# Varying a minibinder against a YceI-like protein

The target is a lipid/polyisoprenoid-binding YceI-like domain-containing protein from Burkholderiales. Its binding site consists mainly of a short helical stretch and neighboring loops.

Target sequence: MAATGLALSAAAFAAAPAPVPAGAYKIDAAHSGAFFEVGHLGGVSRFMGRFNDISGDLVVDAPEKSKISVTIKTESIDSNHEGLDKHLKSPDFFNVVQFPTMTFASTGVKLDANGEGSIGGSLTLRGVTKPVTFKLKQVGAGKGMKGEQRVGYVATGTIKRTDFGMNYGVPGAATDEVDLRINIEGVKQ

Starting minibinder, 86 residues: SDRLKGLTKEELLAQARKELEEIFEDVREFTEANGITEYDDVKNVVQDFVFFRLFYIWDDHKDYLEFDEIIKILRELEREFLEEYQ

Computed backbone of the complex, before any changes:
């Protein structure tokens, strides 16, 4: 609902995001990212990294018909430290030689009129597939610089990396719990 | 100056092995001082110490050695060390 008599209502009152035109969207990797955060030293501090190579597809429709698939090249892990990245890519962690991708395939989307809800799906990490549920929020929708339709989503949640066989250094070096944030910008096809 | 410049491949590997061995010496000192004797607990200490030390050792050697060469040595030392607790 736009604020009565004001041209600026959406930003001022956290109004519902613009409706998303139904259709097929492709993830714009340049404006999307997958981020993770873990506790370090048994909880003394928080360490954050990201994956730079994210791709996938969205089918936007009524929430119960909508679908999201995401593929991440695990070699694209980026902790801003070359030595740590080498270790994270090894069999101790992501084992990128054996598992070049991790994937998410949605099984159910729920979004209310405010663009808030959840997304359930199958996460495959280190070759292990588990059901997960993320909090989902539509950030917005609108036209890009070339007039193309775009949509923005943020998904957040927590997983346990030991559920996927990533047991190294739990919990001292890095916690079992991993907080995830996935920012997606999609371009309508 | 760069302490690894001019070393042969054999000398570089020996230096890397010595630095990796120090990790396990430190683990032994820590576990003995803290009464840690069970395999799974010792393994966790090893992983904590390796996690903190490995990328520094890699940073020191990365212009001269491949990561896989350092990891191969590390895995050998880790296996030998942990066998003492099985």
């Amino acid at each position: 609902m736009a604020a009565t008599g004001l041209a600026l209502s959406a930003a001022a009152f956290a109004a519902a995001p613009a409706p998303v035109p139904a259709g097929a969207y492709k993830i714009d990797a340049a404006h999307s990212g997958a981020f993770f955060e873990v506790g370090h030293l048994g909880g003394v501090s928080r360490f954050m990294g990201r994956f730079n190579d994210i791709s996938g597809d969205l089918v936007v429709d009524a929430p119960e018909k909508s679908k999201i698939s995401v593929t991440i090249k695990t070699e694209s892990i980026d902790s801003n430290h070359e030595g740590l990245d080498k270790h994270l890519k090894s069999p101790d962690f992501f084992n990128v030689v054996q598992f070049p991708t991790m994937t998410f395939a949605s099984t159910g989307v729920k979004l209310d009129a405010n663009g808030e809800g959840s997304i359930g799906g199958s996460l495959t990490l280190r070759g292990v597939t588990k059901p997960v549920t993320f909090k989902l929020k539509q950030v917005g929708a609108g036209k890009g610089m070339k007039g193309e339709q775009r949509v923005g989503y943020v998904a957040t949640g927590t997983i346990k990396r030991t559920d996927f066989g990533m047991n190294y250094g739990v919990p001292g070096a890095a916690t079992d719990e991993v907080d995830l944030r996935i920012n997606i910008e999609g371009v309508k096809q | 100056s760069d302490r690894l410049k001019g070393l042969t491949k054999e000398e570089l590997l020996a230096q890397a092995r010595k630095e990796l061995e120090e990790i396990f010496e430190d683990v032994r000192e820590f576990t003995e001082a803290n009464g840690i004797t069970e395999y799974d607990d010792v393994k966790n200490v090893v992983q904590d110490f390796v996690f903190f030390r490995l990328f520094y050792i890699w940073d020191d050697h990365k212009d001269y050695l491949e990561f896989d060469e350092i990891i191969k040595i590390l895995r050998e030392l880790e296996r030998e060390f942990l066998e003492e607790y099985q």

The binder's second and third helices face the site, meeting the target helix around E82 to H87 and the target loops that carry L41, D92, F93 and Y168 to A173. All structures here are computed rather than measured, so read every effect on binding as a prediction. Each trial alters the template, meaning the best design so far, and is compared with it.

## Trial 1: R75K

If you make R75K in this binder, predicted binding stays about the same. Arginine in helix 3 forms a salt bridge with target D92, and lysine preserves it, suggesting that either positive side chain serves here. The starting design remains the template.

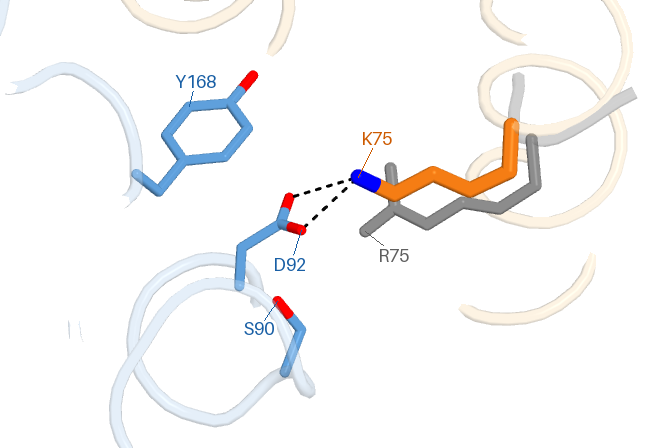
R75K is shown near target S90, D92 and Y168, with the old side chain gray, the new one orange and the target residues blue. Here and below, any dashes link polar atoms that lie close in one sampled model; the discussion ignores those that don't recur across predictions.

## Trial 2: Q47W

According to the structural model, Q47W greatly decreases binding. Q47, in helix 2, rests against target Y168 and hydrogen-bonds to the backbone of target G169. With tryptophan, the binder cannot be placed reliably, perhaps because the bulky ring cannot reproduce glutamine's fit. The change is dropped.

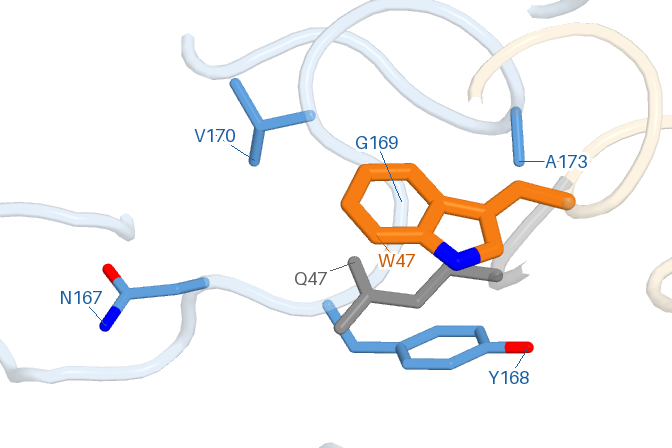
Q47W is shown with target N167, Y168, G169, V170 and A173.

## Trial 3: R75F

In our computational screen, R75F is predicted to weaken binding sharply. Phenylalanine has no charge to pair with target D92, and no dependable complex emerges. Since lysine is tolerated, the missing positive charge is a plausible cause. The template keeps R75.

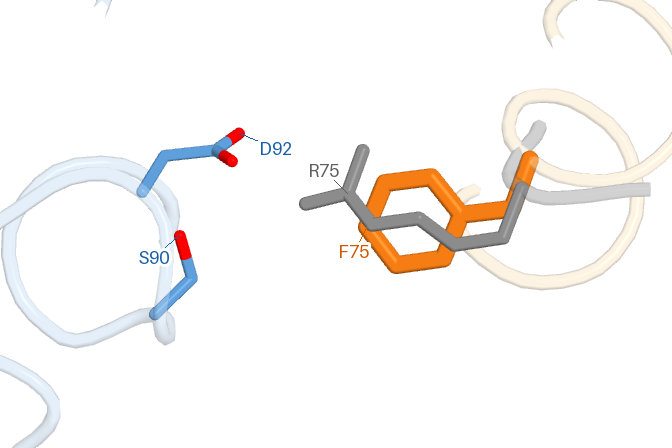
R75F is shown with target S90 and D92.

## Trial 4: F55N and K62H

From what the model says, F55N with K62H likely diminishes binding greatly. F55, in helix 2, lies against target H81 and G83, while K62, in a binder loop, forms a salt bridge with target E82. The variant's binding geometry is uncertain. Lost nonpolar surface, histidine's weaker charge or both could be responsible, and neither change is kept.

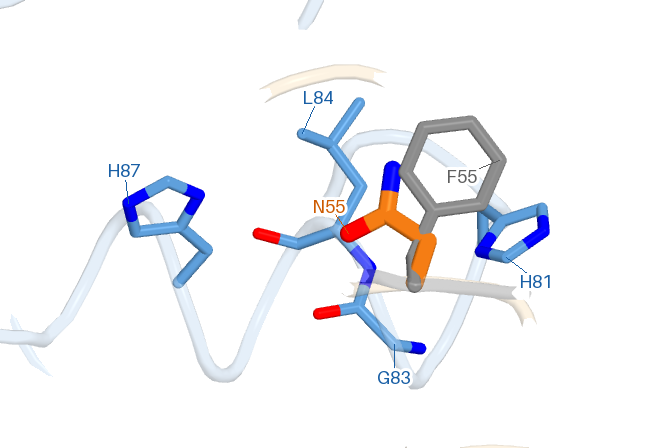
F55N is shown with target H81, G83, L84 and H87.

## Trial 5: W58H

If you make W58H, predicted binding stays roughly level. Tryptophan in helix 2 covers target G83 and K86, whereas the smaller histidine reaches only G83. The contact with target K86 therefore seems dispensable at this position. The template is unchanged.

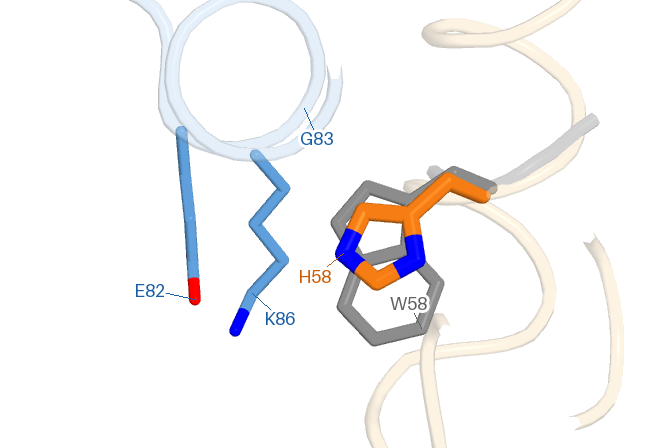
W58H is shown with target E82, G83 and K86.

## Trial 6: V50S and K62R

According to the structural model, V50S with K62R decreases binding. V50, in helix 2, only grazes target H87 and Y168, and K62 pairs with target E82. The variant has no trustworthy bound structure. Arginine retains the charge, and serine may support the binder's packing less well than valine, but the effects cannot be separated. Both changes are dropped.

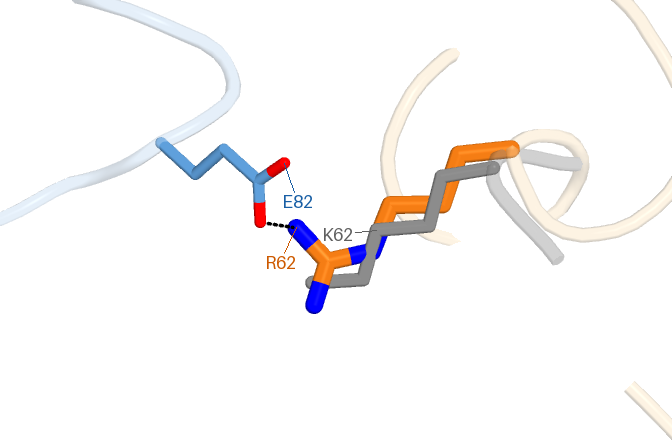
K62R is shown with target E82.

## Trial 7: Q47F

In our computational screen, Q47F is predicted to weaken binding severely. Phenylalanine cannot supply glutamine's hydrogen bond to the backbone of target G169, and the binder finds no convincing placement. Together with Q47W, this suggests that the position suits a slender polar side chain better than an aromatic ring. Q47 stays.

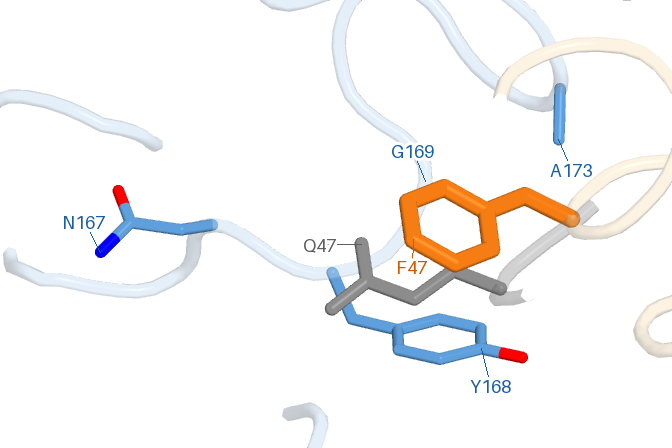
Q47F is shown with target N167, Y168, G169 and A173.

## Trial 8: D59S and F67I

From what the model says, D59S with F67I likely diminishes binding greatly. D59, in helix 2, merely brushes target G83, while F67, in helix 3, sits against target K86 and H87. Losing the ring may matter more, but the new complex is too uncertain to interpret and neither change is tested alone. The template keeps both original residues.

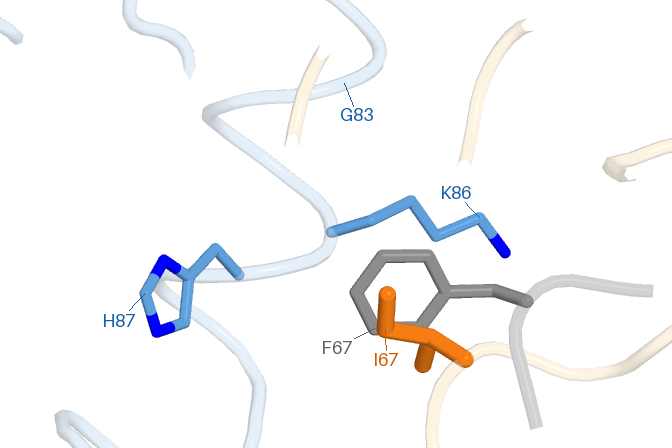
F67I is shown with target G83, K86 and H87.

## Trial 9: D48M and F55P

If you make D48M and F55P together, predicted binding goes up substantially. Both lie in helix 2. Methionine keeps aspartate's contact with target G172 but gives up its hydrogen bond to the backbone of target A173. At position 55, contact shifts from target H81 and G83 to target G83 and L84.

Methionine may avoid the cost of burying a charge, and compact proline, although it often disrupts helices, may fit the target helix more closely. Neither change can be credited alone. The gain comes even though binder D59 now sits near the similarly charged target E82. This variant becomes the template.

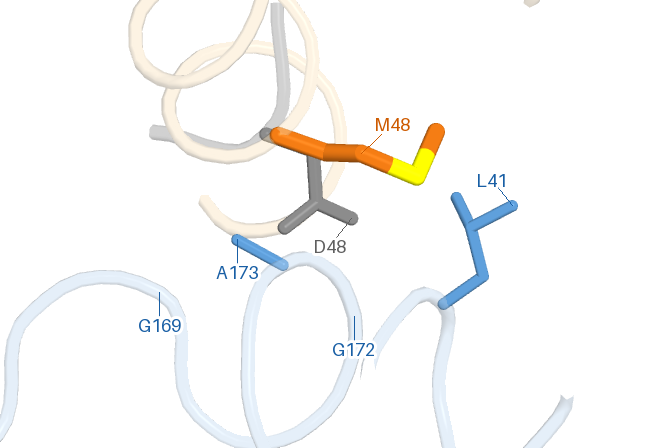
D48M is shown with target L41, G169, G172 and A173.

## Trial 10: F52E

According to the structural model, F52E increases binding. In the current template, this helix 2 phenylalanine leans on target H40 and L41. Glutamate replaces that packing with a hydrogen bond to target H40, suggesting that a polar partner suits the histidine better. The change is carried forward.

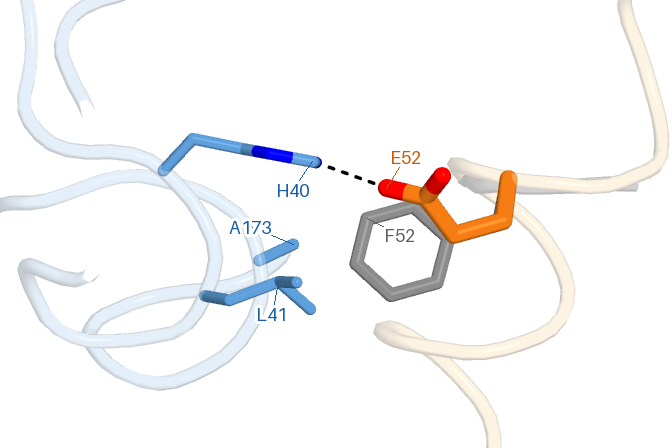
F52E is shown with target H40, L41 and A173.

## Trial 11: I71Y

In our computational screen, I71Y is predicted to strengthen binding. Isoleucine in helix 3 makes no consistent contact, but tyrosine reaches target S90, P91 and D92 and hydrogen-bonds to D92. Its long ring and hydroxyl tip appear to extend the interface enough to outweigh the loss of binder K62's packing against target E82. Y71 joins the template.

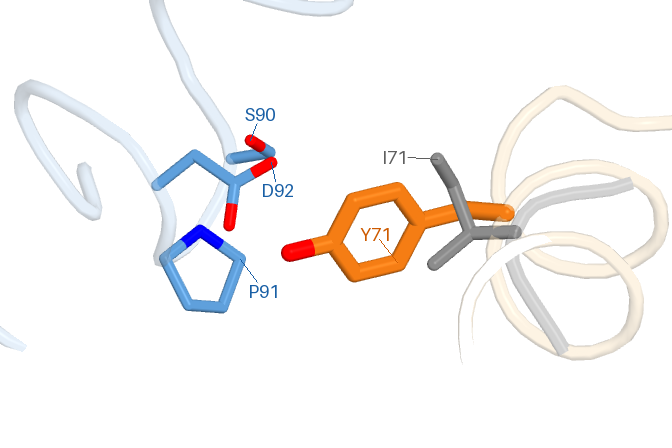
I71Y is shown with target S90, P91 and D92.

## Trial 12: F51Q

From what the model says, F51Q likely diminishes binding greatly. F51, in helix 2, nestles among target L84, F93 and A173, of which glutamine retains only A173. A polar amide is probably a poor substitute for the ring on this hydrophobic patch. F51 stays.

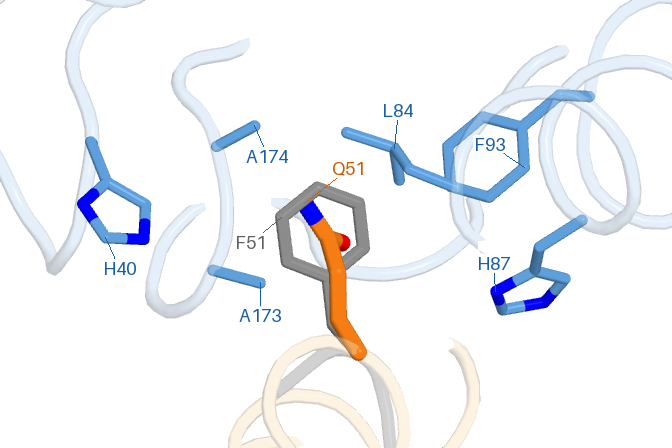
F51Q is shown with target H40, L84, H87, F93, A173 and A174.

## Trial 13: R75K

If you make R75K in the current template, predicted binding goes up. Lysine again preserves the salt bridge with target D92, and binder Y71, one helical turn away, gains a hydrogen bond to that aspartate's backbone. The tyrosine is absent in trial 1, which may explain why the same change is neutral there. K75 is carried forward.

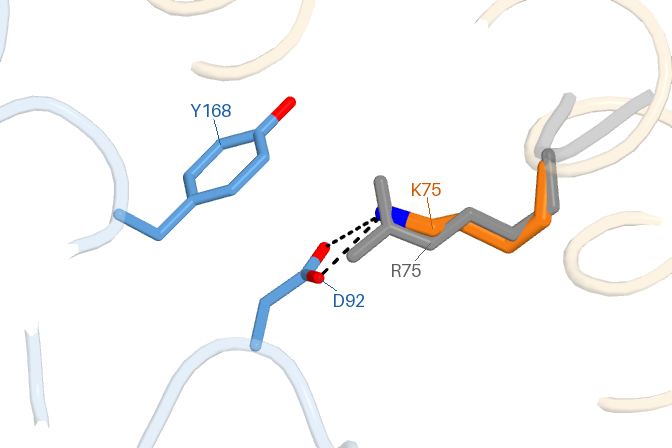
R75K is shown with target D92 and Y168.

## Trial 14: Y56H

According to the structural model, Y56H leaves binding essentially unaffected. Tyrosine in helix 2 only skims target H81, and histidine makes no lasting contact, so there seems to be little to lose. The template keeps Y56.

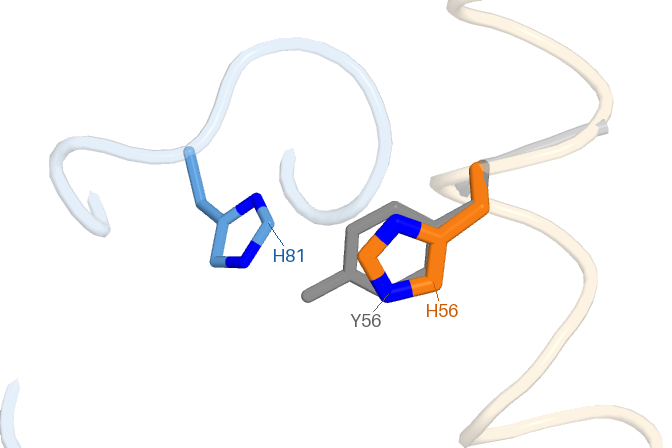
Y56H is shown with target H81.

## Trial 15: L54V

In our computational screen, L54V is predicted to leave binding about the same. Leucine in helix 2 touches target H87, while the shorter valine has no regular contact with the target. That interaction apparently contributes little, and the template is unchanged.

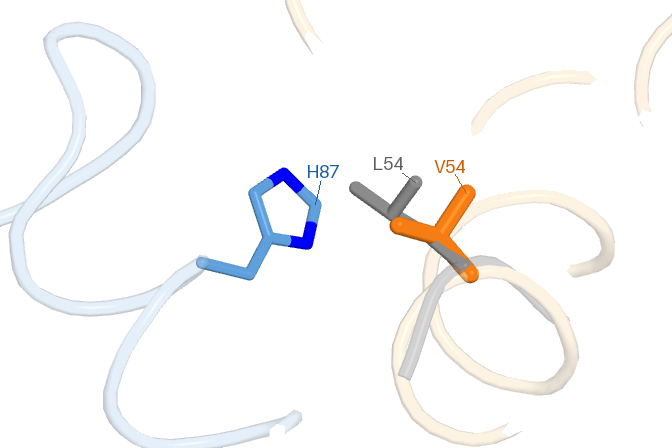
L54V is shown with target H87.

## Trial 16: D2E and W58Y

From what the model says, D2E with W58Y likely has little effect on binding. Binder position 2, in a loop, does not engage the target with either residue. Tyrosine at 58 meets target E82, G83 and K86 just as tryptophan does, and binder Y56 gains packing against target H81. Either ring seems able to cover this surface. Neither change is adopted.

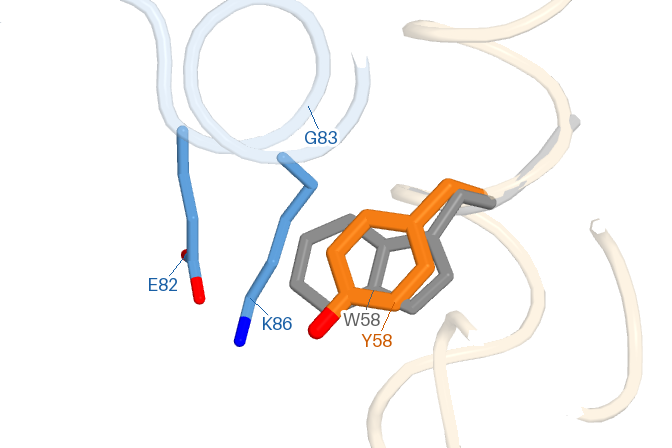
W58Y is shown with target E82, G83 and K86.

## Trial 17: N44S

If you make N44S, predicted binding stays about where it is. Asparagine in helix 2 hydrogen-bonds to the backbone of target G172, whereas serine only brushes target V170. Meanwhile, binder M48 trades contact with target A173 for target L41, which may offset the loss. The template keeps N44.

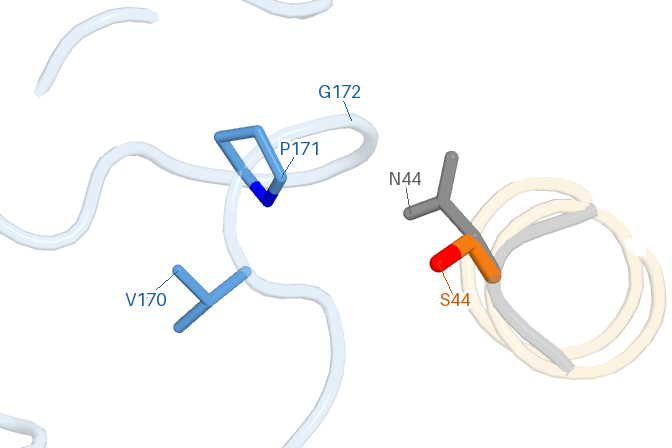
N44S is shown with target V170, P171 and G172.

## The resulting design

The best design overall is the template from trial 13, carrying D48M, F52E, F55P, I71Y and R75K. It is predicted to bind far better than the start, and its interface is modeled with confidence.

Final sequence: SDRLKGLTKEELLAQARKELEEIFEDVREFTEANGITEYDDVKNVVQMFVFERLPYIWDDHKDYLEFDEIYKILKELEREFLEEYQ

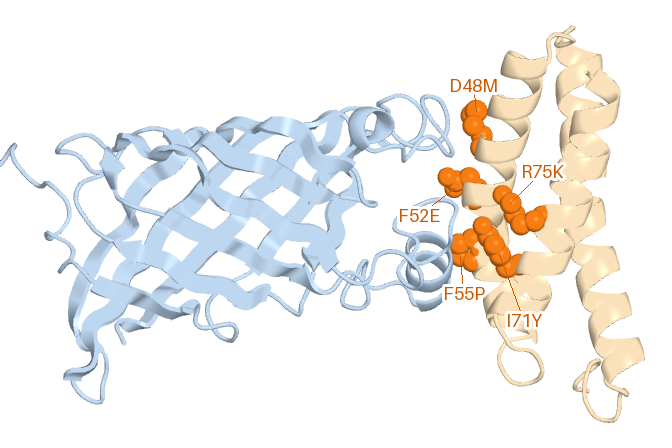
The whole final complex is shown with the target pale blue, the binder pale orange and the side chains that differ from the start as orange spheres.

## What this target wants from a binder

In binder helix 2, the predictions favor a hydrophobic ring at 51 against target L84, F93 and A173, glutamine at 47 to bond with the backbone of target G169, and glutamate at 52 to bond with target H40. They also favor M48 and P55, though only the pair is tested. In helix 3, they favor tyrosine at 71 and a positive charge at 75, both engaging target D92, with lysine preferred once the tyrosine is present.

Binder positions 44, 54, 56 and 58 tolerate the smaller residues tried. The predictions argue against aromatic rings at 47 or 75 and a polar amide at 51. They also suggest caution with the pairs F55N and K62H, V50S and K62R, and D59S and F67I, where each change's share of the predicted loss remains unknown.